A tyrosine sits in a loop of this target, a phage transcriptional protein from Gammaproteobacteria, with several arginines and a lysine in the surrounding site. The binder is an antibody Fv.

Target sequence: MTAQPTQINLLNHHAAKRLRQLREQMALSRPKFADLLGIPPTTIKNYELGYREIGGGLFLLIANHPDLKQHIDWLLTGQAPSQIAEA

Starting binder: VH: QVQLVQSGAEVKKPGASVKVSCKASGYTFTDELINWVRQAPGQGLEWMGWINPESGTTNYAQKVQGRVTMTADTSTSTAYMDLRSLRSDDTAVYYCARLGVSQDVYGIDVWGQGTTVTVSS VL: DIVMTQTPLSLSVTPGQPASISCKSSQSLLDDDGDQDLYWYLQKPGQPPQLLIYKASNRYSGVPDRFSGSGSGTDFTLKISRVEAEDVGIYYCMQNLEGPATFGQGTKVEIK

Here is the predicted structure of the unmutated complex.
């Protein structure tokens, strides 16, 4: 038997869309974004297309990247950081 | 060799349901997506959706959203497509087809033989 | 949805002569990896479709080298350098850039 759709699947779907948005805002191709994080470009592609659930390693890499860490809360939750203003 | 073998032809009445099976062999079933594509008599190809057999995640075409359920059983390497509330315009050959993610094709690369579903009163 | 338009819809070819099929998409098929997400299939009479060309120009394993694909953006072409009797059938282009995947309406190729 197969698993029913879960909240995790829905959350992953939305995080995948935000991952693509982040990369596009930076004007980076998938290969260049993958190079920035030190992972294979196919990993990024599979995450963005929803072909695989986003692995925790990607979130750890982003959260610890000096140029990307400011985006981790938004990537995980879809919410703008609260420290300045709500958008 | 990679092969997708589907269940046999079905004749159904409007309002019934049909469940088509697709047994995969020759590759690691959980590595690739299974798509479902149908072809009405004398018509072209219409994508219905895909399933990731590893996670059970699905993506359905809007036209069949709400009437279709795609599932996969990893212990038997078999995908299923269940189409409910059948109408006469659901009469078609239904194909399961592999989308070659790990093969770096990112398109349908292997097709099942097709399952004819006829919906008539 | 991305609309795929094939021309011609029917083609009658003398054996040994070239054939060319056009596929136009309603938007660019260039993906964020730099690939053209365009695929060509042949459906021989009474058979399921089979993959010929992936990512616009790559021949799939086992496909004869008389088949070639080209194009980018919105304009794509499948060429058969010398048509053989076994090449008879309906040719489809497909895009898989973003969901839903969509197919062209098909081009029937016959031997005259």
């Amino acid at each position: 038997m197969t698993a029913q759709p879960t909240q995790i699947n829905l959350l992953n779907h939305h995080a995948a869309k935000r991952l693509r948005q982040l990369r596009e805002q930076m004007a980076l191709s998938r290969p260049k974004f993958a190079d920035l994080l030190g992972i294979p470009p196919t990993t990024i592609k599979n995450y963005e297309l929803g072909y695989r659930e986003i692995g925790g390693g990607l979130f750890l890499l982003i959260a610890n990247h000096p140029d990307l860490k400011q985006h981790i809360d938004w990537l995980l939750t879809g919410q703008a950081p609260s420290q300045i203003a709500e958008a | 060799q990679v092969q997708l073998v589907q269940s046999g032809a079905e004749v159904k009445k409007p309002g019934a349901s049909v469940k088509v099976s697709c047994k995969a062999s020759g590759y690691t079933f959980t590595d690739e997506l299974i798509n479902w594509v149908r072809q009405a008599p004398g018509q072209g190809l219409e994508w219905m959706g895909w399933i990731n057999p590893e996670s059970g995640t699905t993506n359905y075409a809007q036209k069949v959203q709400g009437r279709v359920t795609m599932t996969a059983d990893t212990s038997t390497s078999t995908a299923y497509m269940d189409l409910r509330s059948l109408r006469s315009d659901d009469t078609a050959v239904y194909y399961c087809a592999r989308l070659g993610v790990s093969q770096d094709v990112y398109g349908i690369d292997v097709w099942g033989q097709g399952t004819t579903v006829t919906v008539s009163s | 949805d991305i609309v795929m338009t094939q021309t011609p819809l029917s083609l009658s070819v003398t054996p040994g002569q070239p054939a060319s099929i056009s596929c136009k998409s309603s938007q660019s098929l260039l993906d964020d990896d730099g690939d053209q997400d365009l695929y060509w299939y042949l459906q021989k009479p009474g058979q399921p479709p089979q993959l010929l060309i992936y990512k616009a120009s790559n021949r799939y394993s086992g496909v004869p080298d008389r088949f070639s694909g080209s194009g980018s953006g919105t304009d794509f072409t499948l060429k058969i350098s010398r048509v053989e009797a076994e090449d008879v059938g309906i040719y489809y282009c497909m895009q898989n850039l973003e969901g839903p995947a969509t197919f062209g309406q098909g081009t029937k190729v016959e031997i005259k």

Every structure and outcome here is a computed view of the interface, and nothing is measured at the bench. Binder residues carry H: or L: for the heavy or light chain and are numbered sequentially along each; target residues have no prefix.

At the start, H:Leu33, H:Trp50, H:Leu99, H:Val101 and H:Tyr106 surround that tyrosine, Tyr51, while acidic light-chain residues pair with Arg20, Arg23, Arg30 and Lys45. Each candidate is compared with the parent sequence, the best design so far.

## Candidate 1

Q: H:Thr57 grazes Asn9, L:Asn96 hydrogen-bonds to Tyr51, and L:Leu97 brushes Leu49. What happens with leucine, methionine and tryptophan in their respective places?

A: Binding is predicted to weaken, and the complex cannot be modelled reliably. Methionine cannot keep asparagine's hydrogen bond, but any of the three substitutions could be responsible.

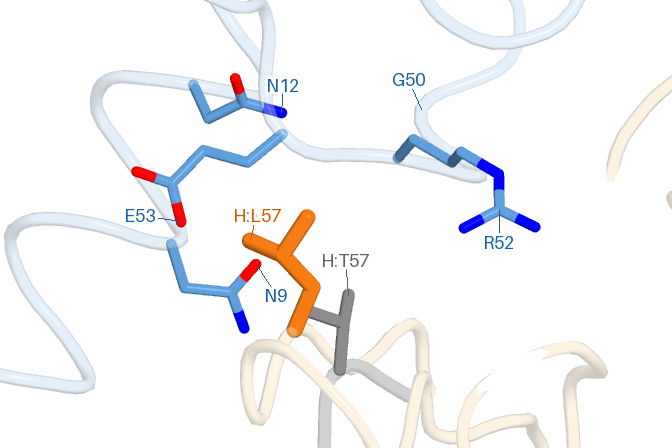
Leucine (orange) in place of H:Thr57 (gray), with target residues including Asn9, Arg52 and Glu53 in blue. These views use one predicted model apiece and draw its polar contacts as dashes; the text follows the consensus of the predictions, so the two can differ.

## Candidate 2

Q: H:Leu33 rests against Tyr51. What does the shorter valine do in its place?

A: Predicted binding is essentially unchanged, so the parent sequence stays. Valine still reaches the ring.

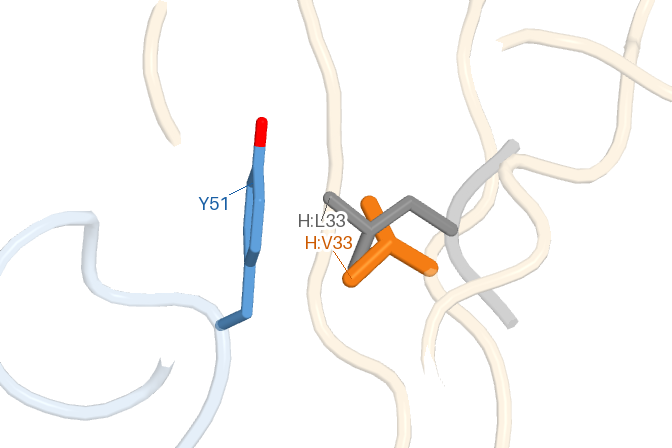
Valine in place of H:Leu33, beside Tyr51.

## Candidate 3

Q: What about asparagine in place of H:Leu99, another residue touching Tyr51?

A: The predicted effect is strongly negative, and no dependable arrangement emerges. A polar amide probably makes a poor substitute for hydrocarbon against the ring.

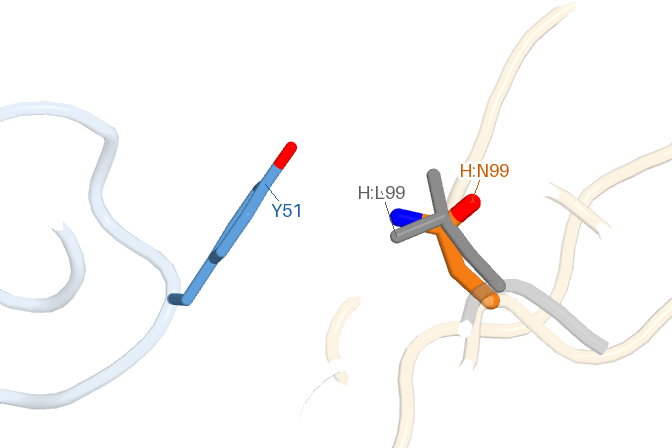
Asparagine in place of H:Leu99, beside Tyr51.

## Candidate 4

Q: H:Trp50 touches Tyr51. H:Tyr106 lies against Lys45, Leu49 and Tyr51 and hydrogen-bonds to Asn46, while L:Asp32 forms salt bridges with Arg20 and Arg23. Suppose tyrosine, asparagine and glutamate take their respective places?

A: Together they are predicted to weaken binding greatly. The binder's placement becomes uncertain, and with three contact points altered, the cause cannot be isolated.

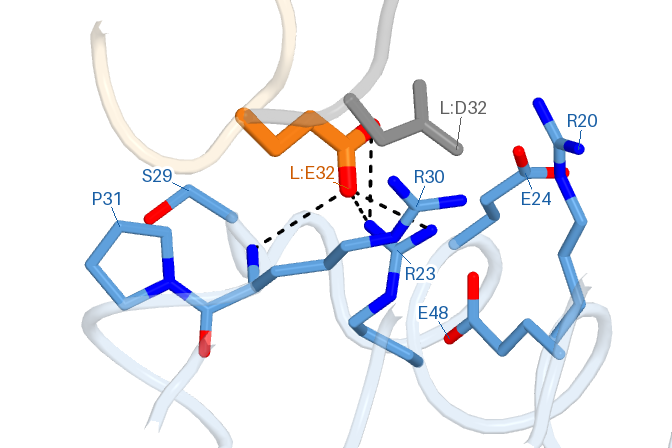
Glutamate in place of L:Asp32, near Arg20, Arg23 and Arg30.

## Candidate 5

Q: L:Glu98 forms a salt bridge with Arg20. How does tyrosine fare in its place?

A: The predicted effect is negative. Tyrosine finds no lasting contact, and losing the charge pair is the likely cost.

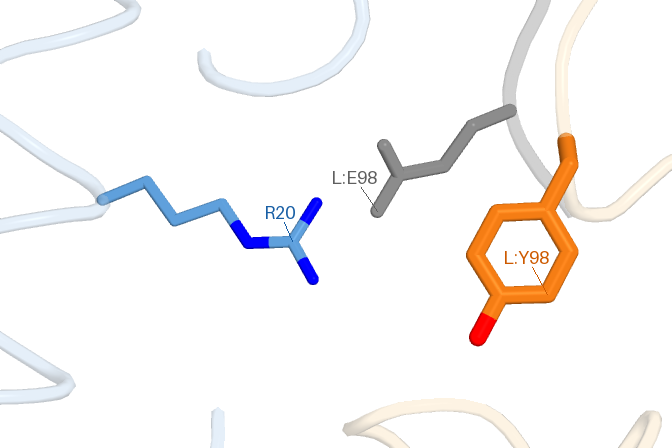
Tyrosine in place of L:Glu98, with Arg20.

## Candidate 6

Q: H:Leu99 and H:Tyr106 both touch Tyr51, and L:Asp33 pairs with Arg30 and Lys45. What follows from phenylalanine, tryptophan and serine in their respective places?

A: Much weaker binding is predicted, with no trustworthy model of the contacts. Larger rings may crowd Tyr51, and serine gives up a charge, but these effects are not separated.

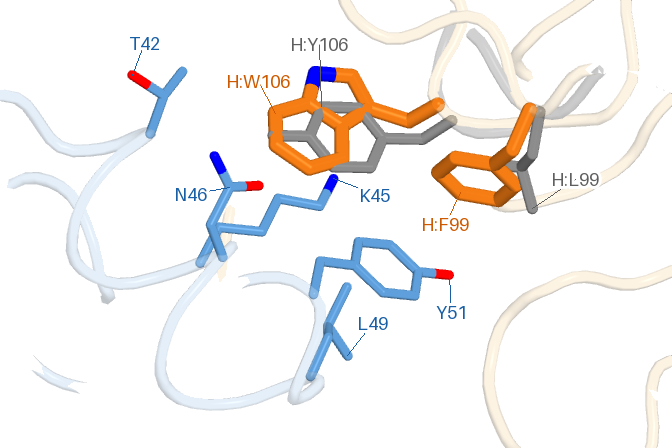
Tryptophan in place of H:Tyr106 and phenylalanine in place of H:Leu99, overlaid on the parent's pose near Lys45, Asn46 and Tyr51.

## Candidate 7

Q: L:Asp32 pairs with Arg20 and Arg23 and shares a backbone hydrogen bond with Arg30, yet lies near the like-charged Glu24 and Glu48. What does uncharged tryptophan do in its place?

A: It is predicted to weaken binding sharply, leaving the binding geometry unresolved. Lost salt bridges and added bulk probably outweigh any relief from repulsion.

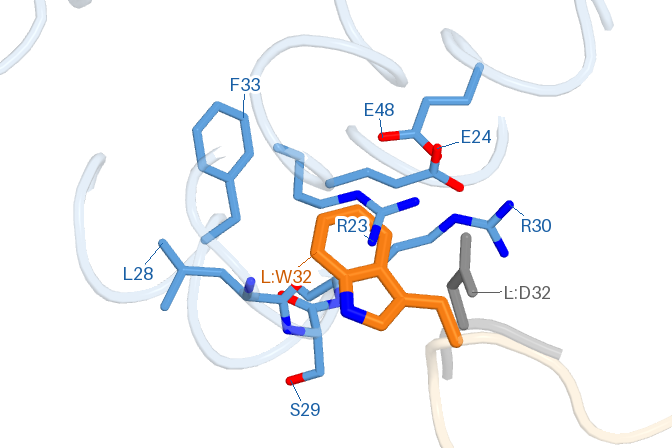
Tryptophan in place of L:Asp32, overlaid on the parent's pose near Arg23, Glu24 and Arg30.

## Candidate 8

Q: H:Thr57 and L:Leu97 only skim Asn9 and Leu49, whereas H:Tyr106 contacts Lys45, Asn46, Leu49 and Tyr51. What if tyrosine stands in place of H:Thr57, phenylalanine in place of L:Leu97, and glutamate in place of H:Tyr106?

A: The predicted effect is strongly negative, and no convincing complex results. Losing the ring of H:Tyr106 is a plausible cause, though the other substitutions may contribute.

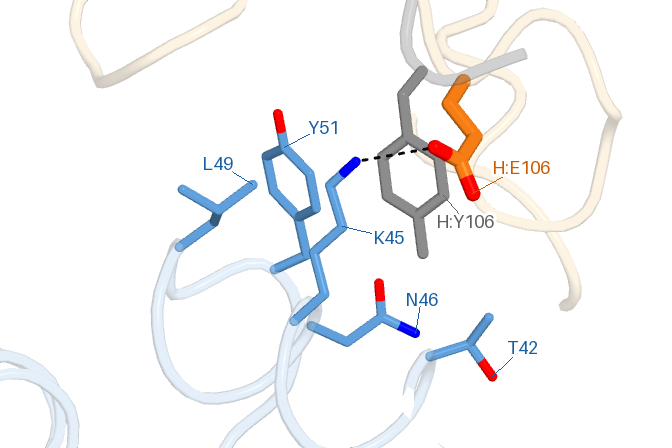
Glutamate in place of H:Tyr106, near Lys45, Asn46 and Tyr51.

## Candidate 9

Q: H:Asn52 hydrogen-bonds to the backbone of Tyr51. What comes of aspartate in its place?

A: It is predicted to strengthen binding and enters the parent sequence. H:Asp52 and H:Glu54 both gain salt bridges to Arg52. Backbone hydrogen bonds appear from H:Thr30 to Arg52 and from H:Val101 to Asn46, while L:Asp33 loses its packing against Lys45. The added charge seems to draw Arg52 into the interface.

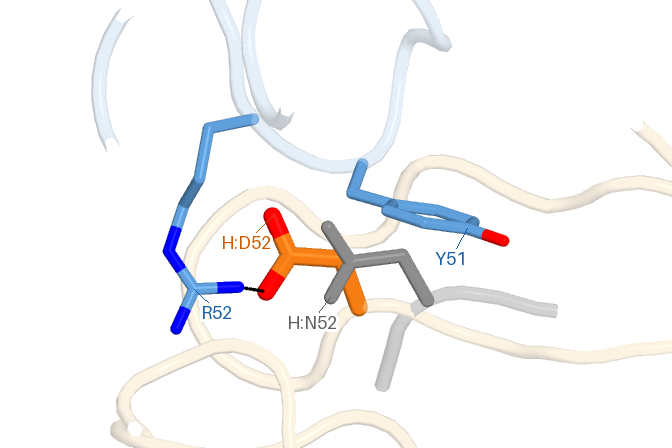
Aspartate in place of H:Asn52, with Tyr51 and Arg52.

## Candidate 10

Q: H:Leu33 still touches Tyr51 in this parent sequence. How does valine fare in its place now?

A: This time the predicted effect is negative. Valine keeps touching Tyr51, so the contacts do not explain the drop. A substitution's effect can evidently depend on the surrounding sequence.

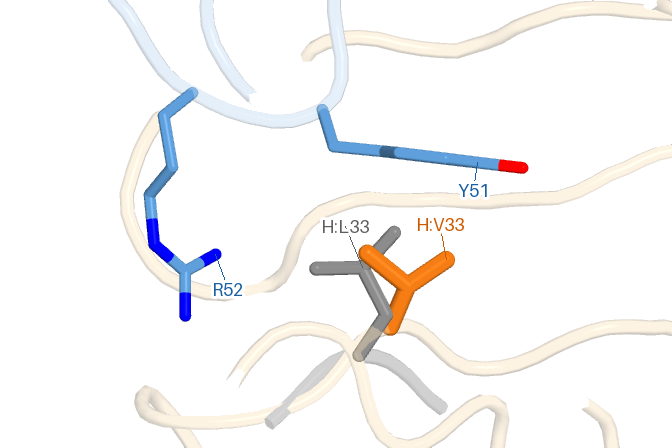
Valine in place of H:Leu33, with Tyr51 and Arg52.

## Candidate 11

Q: L:Pro100 makes no persistent contact with the target. What would glutamine do in its place?

A: The predicted effect is positive, and glutamine is carried forward. It too lacks a stable contact. Elsewhere, H:Glu54 loses its salt bridge to Arg52, H:Tyr106 a hydrogen bond to the Thr42 backbone, and L:Glu98 its packing with Leu49. These changes do not explain the gain; removing proline may free the loop's backbone.

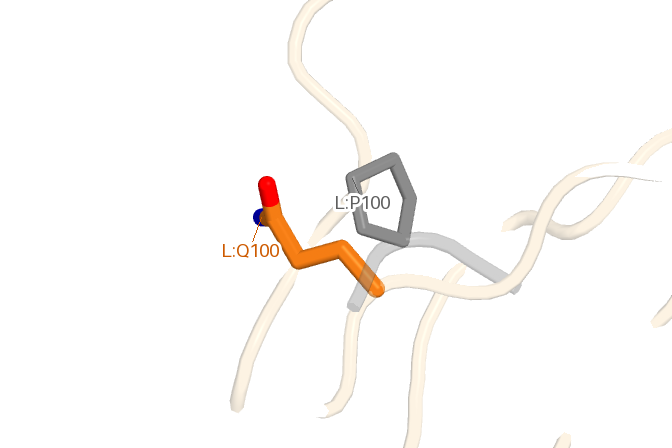
Glutamine in place of L:Pro100, with no target residue near enough to draw.

## Candidate 12

Q: H:Tyr106 now lies against Thr42, Lys45, Asn46 and Tyr51. L:Asp33 pairs with Arg30 and Lys45, and L:Asp37 with Lys45. What about threonine, tryptophan and tyrosine in their respective places?

A: Binding is predicted to weaken greatly, and the binder cannot be placed with confidence. The missing ring, the missing charges or the new bulk could each contribute.

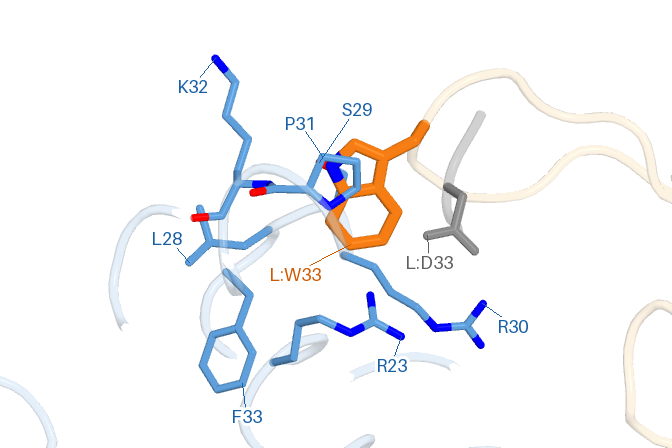
Tryptophan in place of L:Asp33, overlaid on the parent's pose near Ser29, Arg30 and Pro31.

## Candidate 13

Q: H:Leu99 now only grazes Tyr51, H:Gly100 has no regular contact, and H:Val101 touches Tyr51 and makes a backbone hydrogen bond to Asn46. Suppose methionine, aspartate and isoleucine take their respective places?

A: The set is predicted to strengthen binding, and all three join the parent sequence. H:Met99 settles against Tyr51, H:Asp100 has no consistent partner, and H:Ile101 adds Arg52 to valine's contacts. H:Glu54 meets Arg52 and regains its salt bridge. Fuller packing around Tyr51 may help, but no single substitution can claim the gain.

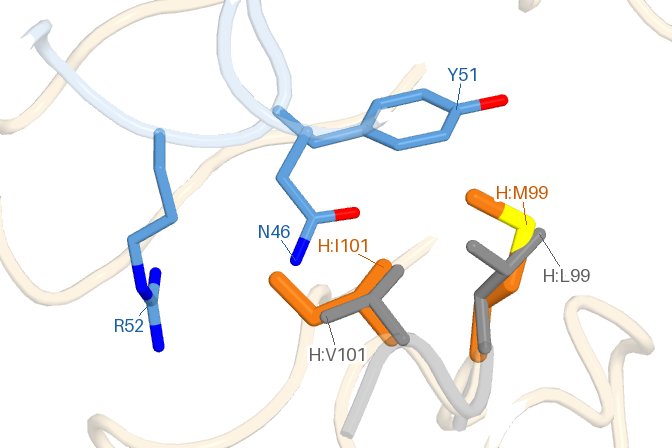
Isoleucine in place of H:Val101 and methionine in place of H:Leu99, with Asn46, Tyr51 and Arg52.

## Candidate 14

Q: H:Tyr106 sits among Thr42, Lys45 and Tyr51 and hydrogen-bonds to Asn46. What does tryptophan in its place do alone?

A: The predicted effect is strongly negative, with no reliable structure to inspect. Being aromatic is apparently not enough; the site probably suits tyrosine's size and hydroxyl.

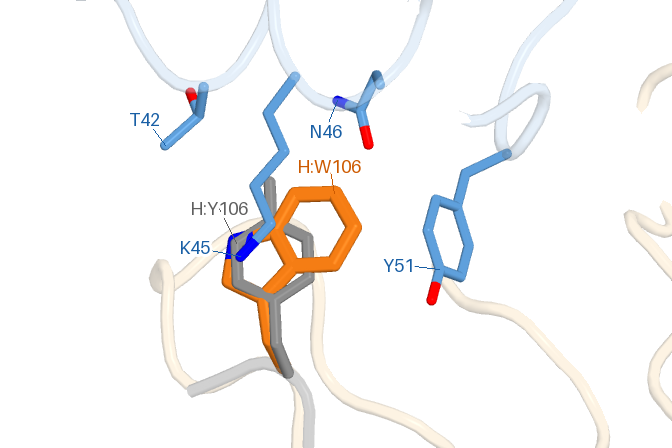
Tryptophan in place of H:Tyr106, with Thr42, Lys45, Asn46 and Tyr51.

## Candidate 15

Q: H:Ile101 touches Tyr51 and Arg52 and has a backbone hydrogen bond to Asn46. What if valine returns in its place?

A: Predicted binding holds about level, and the parent sequence keeps isoleucine. Valine retains Asn46 and Tyr51 but misses Arg52, which also loses its hydrogen bond with H:Thr30, salt bridge with H:Asp52 and packing with H:Glu54. Isoleucine therefore seems unnecessary for the gain in candidate 13.

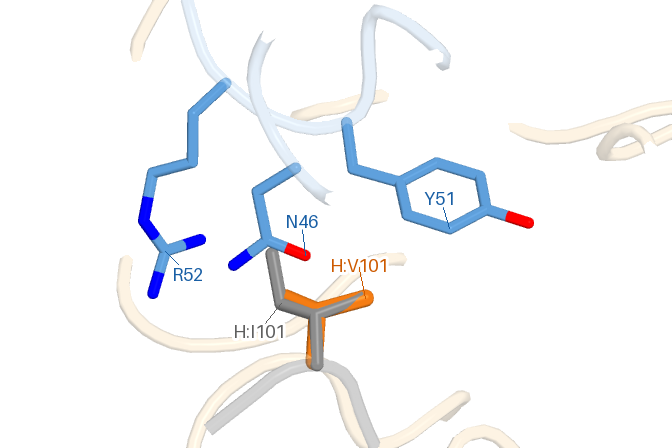
Valine in place of H:Ile101, with Asn46, Tyr51 and Arg52.

## Candidate 16

Q: L:Gly99 just brushes Tyr51. What happens with methionine in its place?

A: Weaker binding is predicted. Methionine reaches Leu49, but L:Asn96 loses its hydrogen bond to Tyr51, suggesting that the added bulk disturbs the fit.

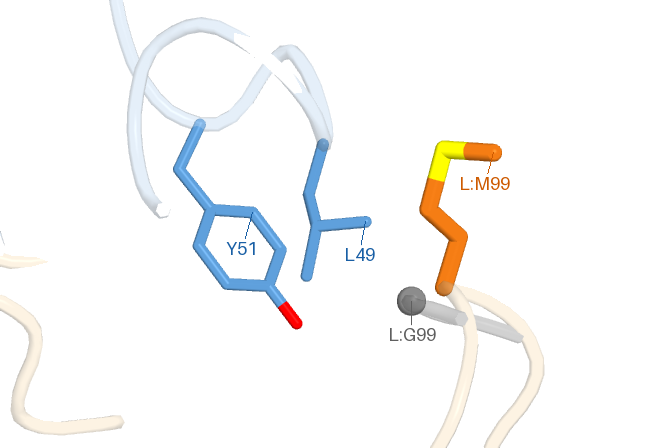
Methionine in place of L:Gly99, with Leu49 and Tyr51.

## Candidate 17

Q: H:Asp52 forms a salt bridge with Arg52. What follows if asparagine returns in its place?

A: The predicted effect is roughly neutral, so aspartate stays. Asparagine hydrogen-bonds to the Tyr51 backbone again, while H:Thr30 and H:Glu54 release Arg52. The advantage seen in candidate 9 apparently depends on the rest of the sequence.

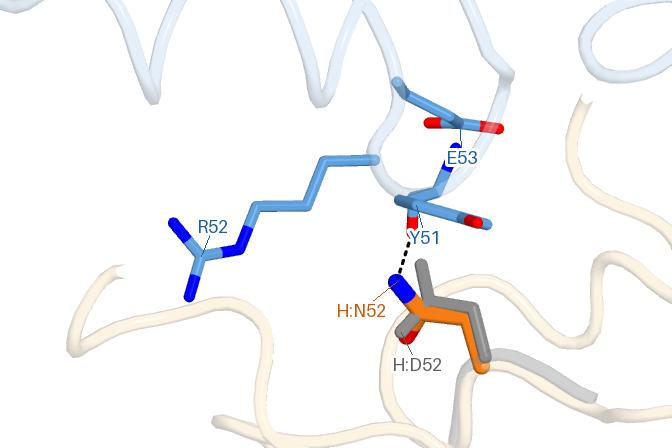
Asparagine in place of H:Asp52, with Tyr51, Arg52 and Glu53.

## What the target favors

The best design is candidate 13, predicted to bind much more strongly than the start. It carries H:Asp52, H:Met99, H:Asp100, H:Ile101 and L:Gln100.

Final binder: VH: QVQLVQSGAEVKKPGASVKVSCKASGYTFTDELINWVRQAPGQGLEWMGWIDPESGTTNYAQKVQGRVTMTADTSTSTAYMDLRSLRSDDTAVYYCARMDISQDVYGIDVWGQGTTVTVSS VL: DIVMTQTPLSLSVTPGQPASISCKSSQSLLDDDGDQDLYWYLQKPGQPPQLLIYKASNRYSGVPDRFSGSGSGTDFTLKISRVEAEDVGIYYCMQNLEGQATFGQGTKVEIK

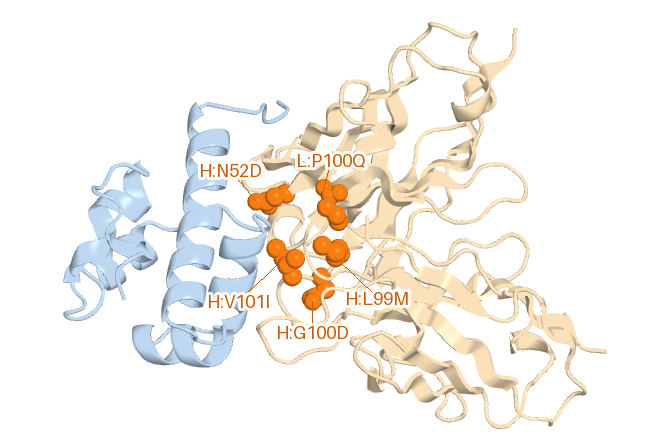
The final complex, with the target pale blue, the binder pale orange and side chains that differ from the start as orange spheres.

The predictions favor a close, largely nonpolar enclosure for Tyr51, built from H:Leu33, H:Trp50, methionine or leucine at H:99, and isoleucine or valine at H:101. H:Tyr106 completes it and hydrogen-bonds to Asn46, while the tiny L:Gly99 appears to leave room for L:Asn96 to bond with Tyr51.

They also favor acidic side chains facing the target's positive charges: aspartates at L:31, L:32, L:33 and L:37 and glutamate at L:98, although only L:32 and L:98 are tested singly. Aspartate at H:52 helps or is neutral depending on context, and glutamine is preferred to proline at L:100 without any steady contact.

The predictions argue against asparagine at H:99, a shorter side chain at H:33, bulk at L:99, aromatic rings in place of the acids at L:32 and L:98, and replacing H:Tyr106, even with tryptophan.